# A minibinder against the spider protein LTDF 15-01

The target is LTDF 15-01, a putative neurotoxin from the spider Dolomedes fimbriatus.

Target sequence: MLQTLYISLFFGCTFLLLDTNAYTYIQPLNTESGFCEGPGFKVAVGEEGYSTDESCEKILCHHGSREVFGCGKVIPPSDPQCHMVRESGHHPDCCLQVRCT

The site centres on the target's Y23–P28 strand. It includes L60, E67 and F69 on other strands, and loop residues D19–A22, K73 and I75.

The 90-residue starting binder: EIIKKFIIIFIIKKRLRRALRRSRRRRHGKNHGKRYIEITMKAPPMSAAFLRRMLRELRRFLEENGVNPKLLKIEQDDPNTLTIRAILEN

Modelled complex:
Amino acid sequence: MLQTLYISLFFGCTFLLLDTNAYTYIQPLNTESGFCEGPGFKVAVGEEGYSTDESCEKILCHHGSREVFGCGKVIPPSDPQCHMVRESGHHPDCCLQVRCT
Amino acid sequence: EIIKKFIIIFIIKKRLRRALRRSRRRRHGKNHGKRYIEITMKAPPMSAAFLRRMLRELRRFLEENGVNPKLLKIEQDDPNTLTIRAILEN
Repeated sequence: MLQTLYISLFFGCTFLLLDTNAYTYIQPLNTESGFCEGPGFKVAVGEEGYSTDESCEKILCHHGSREVFGCGKVIPPSDPQCHMVRESGHHPDCCLQVRCT
Repeated sequence: EIIKKFIIIFIIKKRLRRALRRSRRRRHGKNHGKRYIEITMKAPPMSAAFLRRMLRELRRFLEENGVNPKLLKIEQDDPNTLTIRAILEN
């Protein structure tokens, strides 16, 4: 019982923990308007915001640049009780995730 | 776990310094067009928080070496592979 539960929890947690593929980047921008703005985003300097396009990105606006955080890749699960889901909302909820029942 | 991740940052900084040194040698007789540095290495899966920390550390390191990249990106397309890309201008 306990050893079987441990093995099951380990595999379950491993699947959740393996969803760590992500990307982040920093990009210089002109912020003289007081904003980091472009296609699919407008964020005031010193604040954080989210993309309005399908990229599902979180944006931190700094003076003269932005930091962007994106979703990790999700490998389709082999377990038939697991499936891929994407919830509405902002990063990270809009990222593709593996959910098991 | 944390010690391994800081060692990875140290290794990346060494590789970046080496790549910058090679890039500067090429300038003496070559085109000064867009340059691209890419570092790929094996690494354990990393949290988004640690990738953010790594991004900021690497940006600071590049600035200390006189480099202001057009883009600095860190990604793990594969859970056992870490890729750093820097797009240099001029």

The binder's strand 2 pairs with the target through backbone hydrogen bonds: L72 to target I26, I74 to target T24, and Q76 to target A22. Alongside it, the binder's helix 2 lays L55 across the same target strand and forms a salt bridge from R56 to target E67.

Nothing here is measured; every structure and outcome is a computed prediction. Each candidate is built on the working design, the best so far, and compared with it.

## Helix 2 and the paired strand

Flag on I2S+R59Y: a predicted affinity gain. Binder position 2, in helix 1, has no steady target contact as either residue. In helix 2, R59 rests on target I26 and hydrogen-bonds to target S65, while Y59 keeps only the I26 contact. An aromatic ring may cover that nonpolar side chain well enough to outweigh the lost bond, though the two changes are not separated. Both enter the working design.

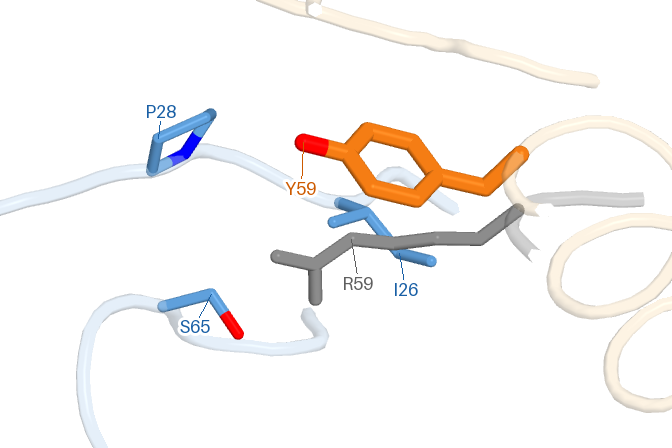
R59Y near target I26, P28 and S65, with the old side chain gray, the new one orange and target residues blue. Throughout, dashed lines are the polar contacts of just the one model drawn; some don't hold up in repeat predictions, and the text doesn't count them.

Relative to the working design, L71E+K73R+D78P makes the predicted interaction stronger. On strand 2, E71 keeps the leucine's contact with target Y25 and adds a hydrogen bond to target Q27. Binder R73 lies against Y25, where the lysine met both Y23 and Y25. In the following loop, P78 settles against target K73 and I75, whereas D78 had no steady partner. The new hydrogen bond and the proline's nonpolar contacts are both plausible contributors. All three changes carry forward.

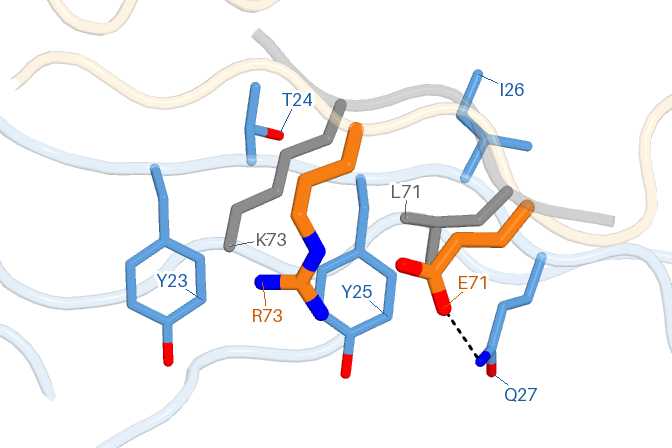
L71E+K73R beside the target strand from Y23 to Q27.

It seems that L55M+L72T+I74Y is strongly unfavorable to predicted binding. The candidate has no reliable docked position. In the working design, helix residue L55 covers target T24, Y25 and I26, while L72 and I74 supply strand-pairing bonds. A longer methionine, a polar threonine and a bulky tyrosine together may disrupt the fit between helix, strand and target. None is kept.

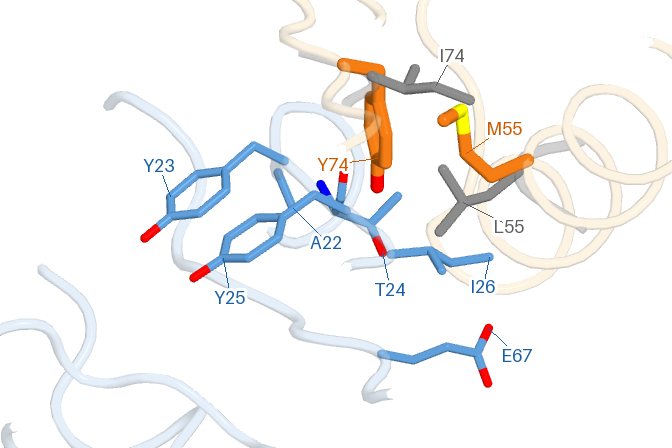
I74Y+L55M laid onto the earlier design's pose, near target A22–I26 and E67.

Following L51I+R56V+L72I, the binder is predicted to bind far more weakly. Again its placement is uncertain. L51 in helix 2 only grazes target A22 and T24, but valine at 56 cannot replace the salt bridge to target E67. Isoleucine at 72 also branches closer to the backbone that pairs with target I26. Either could matter, and the candidate is dropped.

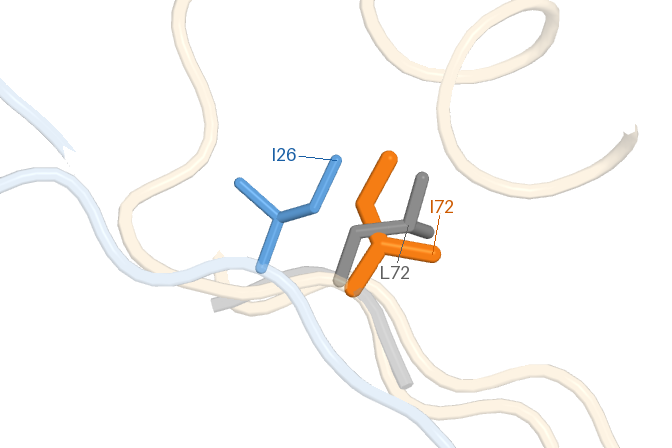
L72I laid onto the earlier design's pose, beside target I26.

The next candidate carries L51F+E75Y, and the predicted outcome is a steep decline. F51 makes fuller contact with target A22 and T24 than leucine does, and Y75 on strand 2 lies against target Y23 as the glutamate did. Elsewhere, binder E71 loses its hydrogen bond to target Q27. The two rings may shift the paired strand, so extra local contact need not mean a better interface. Neither change stays.

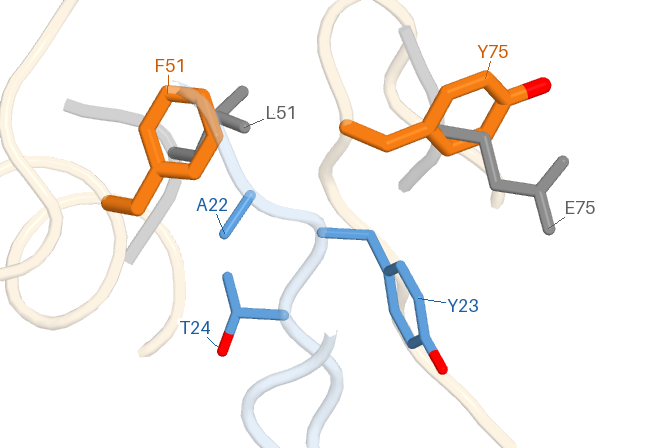
E75Y+L51F beside target A22, Y23 and T24.

## The flanks of the strand and the nearby loops

Flag on R52A+K70L+I74V: an expected affinity gain. The contacts hardly move. A52 in helix 2 still meets target F69, L70 on strand 2 still skims target I26–P28, and V74 keeps the backbone bond to target T24. Removing two positive charges near nonpolar target residues may help, particularly as R52 starts out near the like-charged target K58, but the contacts do not settle the cause. All three changes join the working design.

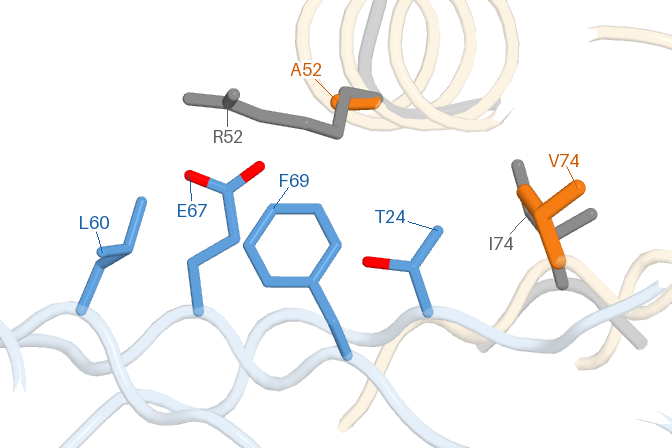
I74V+R52A with target T24, L60, E67 and F69.

Compared with this working design, P45V+R56Q+L72M makes the modelled interaction much weaker. Loop residue V45 contacts target T20, where proline brushed N21. Q56 reduces the salt bridge with target E67 to a hydrogen bond from a neutral side chain. M72 keeps the backbone bond to target I26, but binder Q76 loses its packing against target N21. The lost charge pairing is one likely cost, and the candidate is set aside.

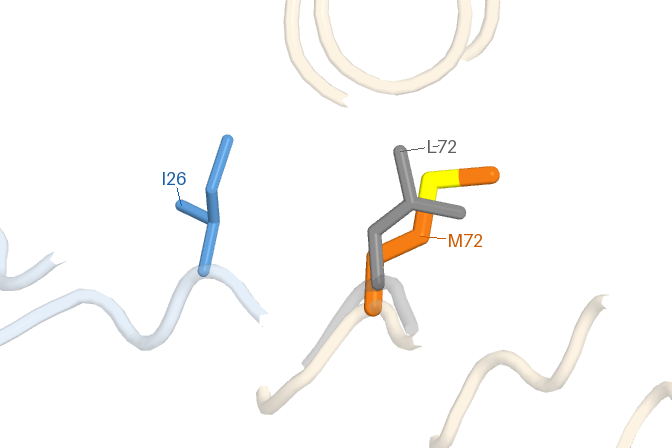
L72M beside target I26.

K30H+K34P appears inconsequential for predicted binding. Binder positions 30, in a loop, and 34, in strand 1, have no steady target contact before or after, which fits the lack of effect. The working design keeps both lysines.

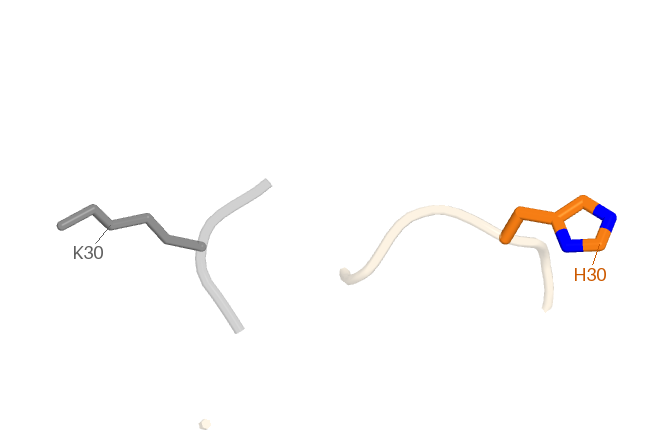
K30H, with the old binder laid onto the new pose and no target residue close enough to draw.

With M46F+L51Q+L70Y, the binder is expected to bind more weakly. Loop residue F46 grazes target D19 as well as T20, Q51 gains a hydrogen bond to target T24, and Y70 skims Q27 and P28 but no longer I26. Binder Y59 picks up target P28, while E71 loses its bond to Q27. The new contacts apparently fail to repay what is disturbed, and nothing carries forward.

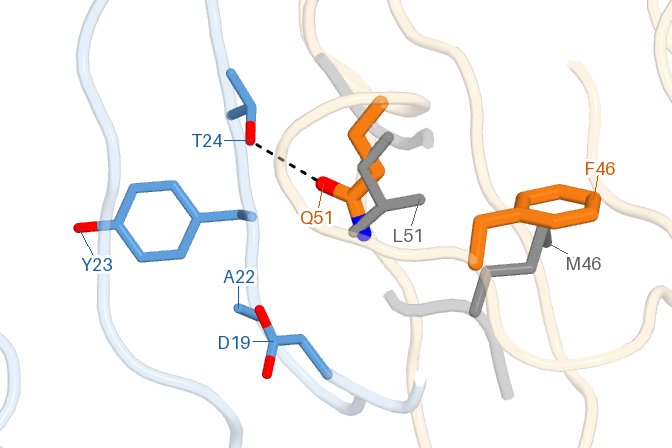
L51Q+M46F near target D19, A22, Y23 and T24.

## The face toward target Y23, Y25 and Q27

Strand 2 receives R73Y+E75Q, and the computed outcome is a decline. Binder Y73 meets target Y23 and Y25, as R73 does in the current working design. Q75 still lies against Y23, but lacks the charge for E75's salt bridge to target K73. Binder E71 also loses its bond to target Q27, and Q76 its packing on N21. Keeping the tyrosine contacts seems insufficient when these others go. The pair is dropped.

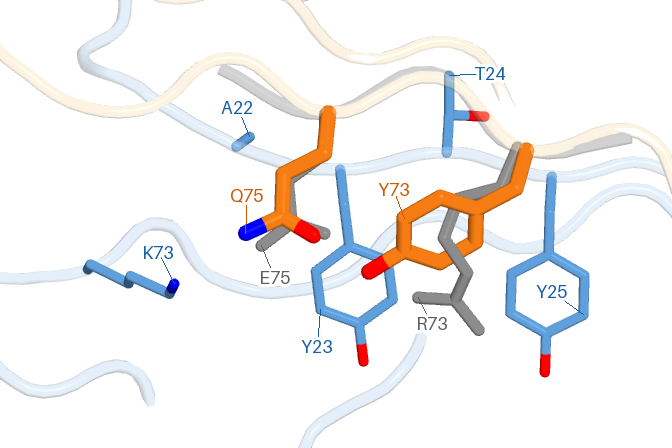
R73Y+E75Q with target A22–Y25 and K73.

Flag on M46H+Y59I+L70K: a large predicted affinity loss. H46 and K70 make the same marginal contacts as the residues they replace. I59 only grazes target I26, suggesting that it lacks tyrosine's reach. Binder A48 gains a backbone bond to target D19, but the E71 bond to target Q27 and the Q76 packing on N21 both disappear. The working design stands.

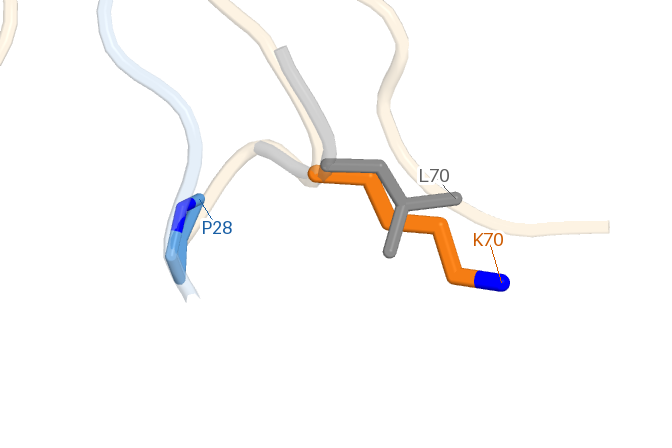
L70K near target P28.

Against the working design, E71D+L72M makes the predicted interaction far weaker. D71 still hydrogen-bonds to target Q27 but, one carbon shorter, no longer rests on Y25. M72 retains its backbone bond to target I26, and binder R73 loses target Y23. Thinner coverage of the two tyrosines could explain the loss, although L72M also appears in an earlier candidate that fares poorly. Neither is kept.

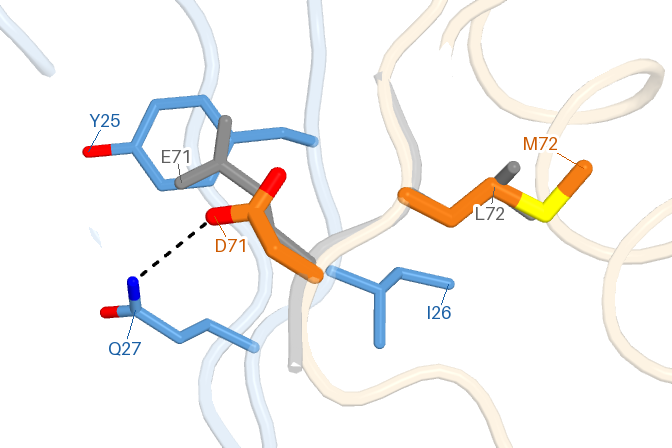
E71D+L72M beside target Y25, I26 and Q27.

## The surface around target I26 and E67

It seems that Y59E+R73Q is highly unfavorable to modelled binding. No dependable complex emerges. The changes replace the ring over target I26 with a carboxylate and shorten the side chain spanning target Y23 and Y25. Weakening the helix and strand contacts together may be too much, and both changes are discarded.

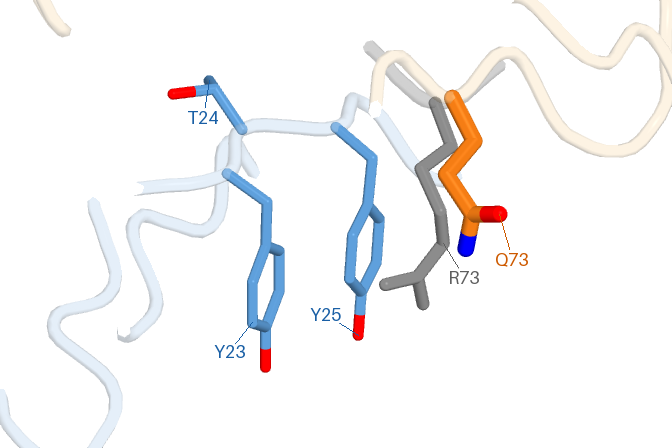
R73Q laid onto the earlier design's pose, near target Y23, T24 and Y25.

After S47N+R56Y, the binder is predicted to hold the target more weakly. Loop residue N47 gives up serine's faint contact with target D19. Y56 has no steady target contact, so the salt bridge to target E67 goes unreplaced, which is probably the larger cost. Binder L51 sits more fully against target A22, but the candidate is not kept.

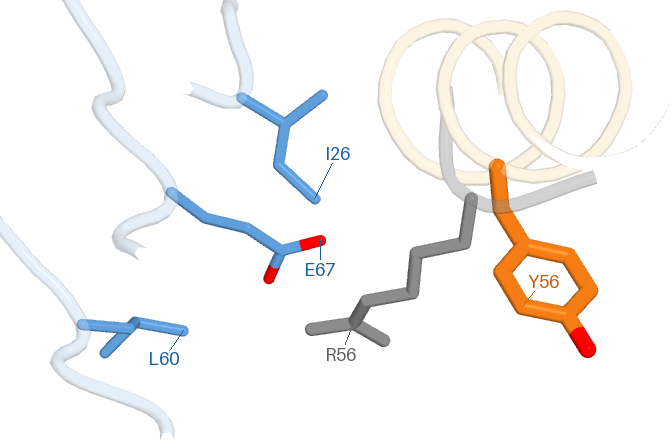
R56Y near target I26, L60 and E67.

Another candidate carries Y59G+E71I+L72E, and the expected outcome is a sharp decline. Its position on the target is unresolved. Glycine removes the side chain covering target I26 and tends to loosen helices. Isoleucine cannot make E71's hydrogen bond to target Q27, and E72 brings a charge close to I26. Any of these could contribute, and none is adopted.

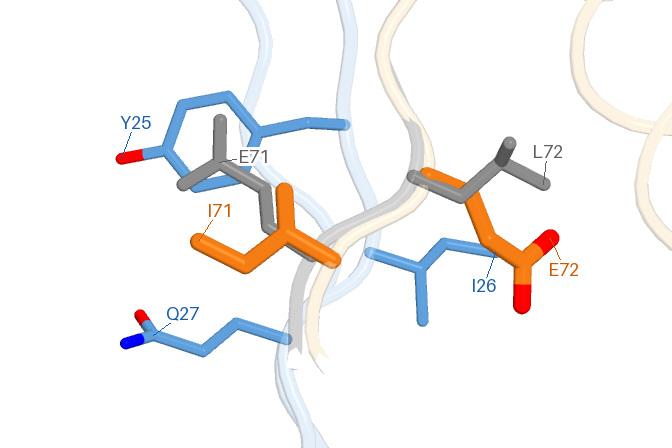
E71I+L72E laid onto the earlier design's pose, beside target Y25, I26 and Q27.

Flag on P45A+Y59E+D77E: a predicted affinity loss. Loop residue A45 brushes target T20 instead of N21, and binder Q76 loses its packing on N21. E77 preserves the aspartate's salt bridge to target K73. E59 still contacts target I26, though a carboxylate is presumably a poorer partner than a ring. This candidate does dock, so Y59E does not always abolish the pose. The working design is unchanged.

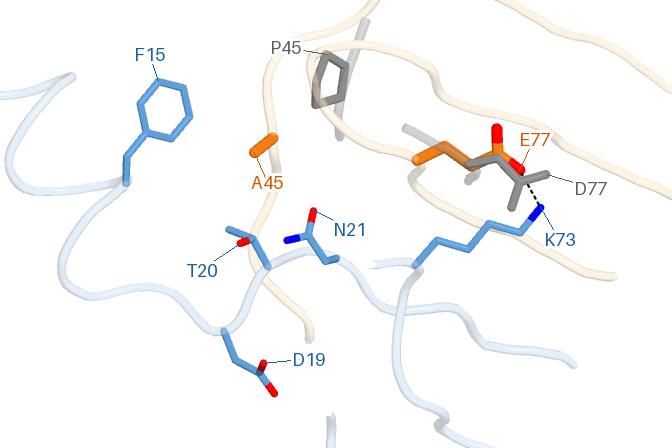
D77E+P45A near target F15, D19–N21 and K73.

Relative to the working design, L51Y+R56M+Y59R makes the computed interaction much weaker. Y51 only grazes target T24. M56 exchanges the salt bridge with target E67 for contact with I26, which R59 also meets. Binder A48, L72 and V74 gain packing against target F69, I26 and T24, respectively. This added contact apparently cannot offset losing the charge pair and the ring at 59, so the changes are dropped.

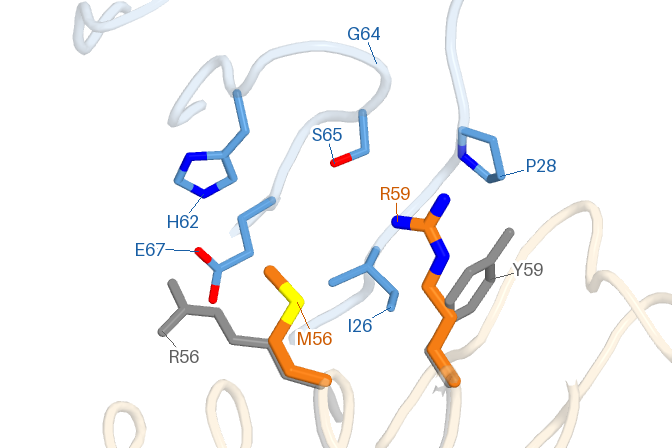
Y59R+R56M near target I26, P28, S65 and E67, with the old binder laid onto the new pose.

## The whole interface

The best design carries I2S+R52A+R59Y+K70L+L71E+K73R+I74V+D78P. It is predicted to bind far better than the starting binder, with a confidently modelled interface.

Final sequence: ESIKKFIIIFIIKKRLRRALRRSRRRRHGKNHGKRYIEITMKAPPMSAAFLARMLRELYRFLEENGVNPLELRVEQDPPNTLTIRAILEN

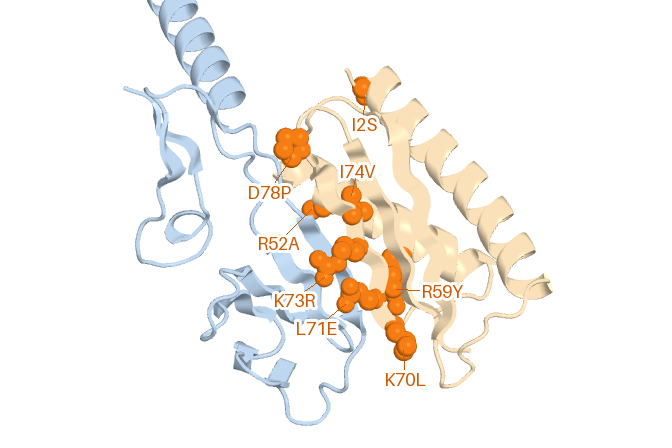
The final complex, with the target pale blue, the binder pale orange and the side chains that differ from the start as orange spheres.

The predictions favor a binder strand paired with target A22, T24 and I26 through the backbones of Q76, V74 and L72. Leucine is the preferred residue at 72: every candidate replacing it falls sharply, even when the backbone bond survives, although each also carries other changes.

Along that strand, the favored side chains are long and charged, able to lie against rings while keeping their tips free for polar partners. Binder E71 covers target Y25 and bonds to Q27, and R73 spans Y23 and Y25. Acidic residues at binder 75 and 77 pair with target K73, and P78 rests against target K73 and I75.

On the helix, the predictions favor a small residue at 52 beside target F69, leucine at 55 over T24–I26, arginine at 56 for E67, and tyrosine at 59 over I26. They weigh against removing the charges at binder 56 and 75, shortening 71, or replacing L51 or Y59. Because the changes come in groups, these preferences are inferences, but added contacts repeatedly accompany weaker predicted binding when the existing charge pairs or strand contacts are lost.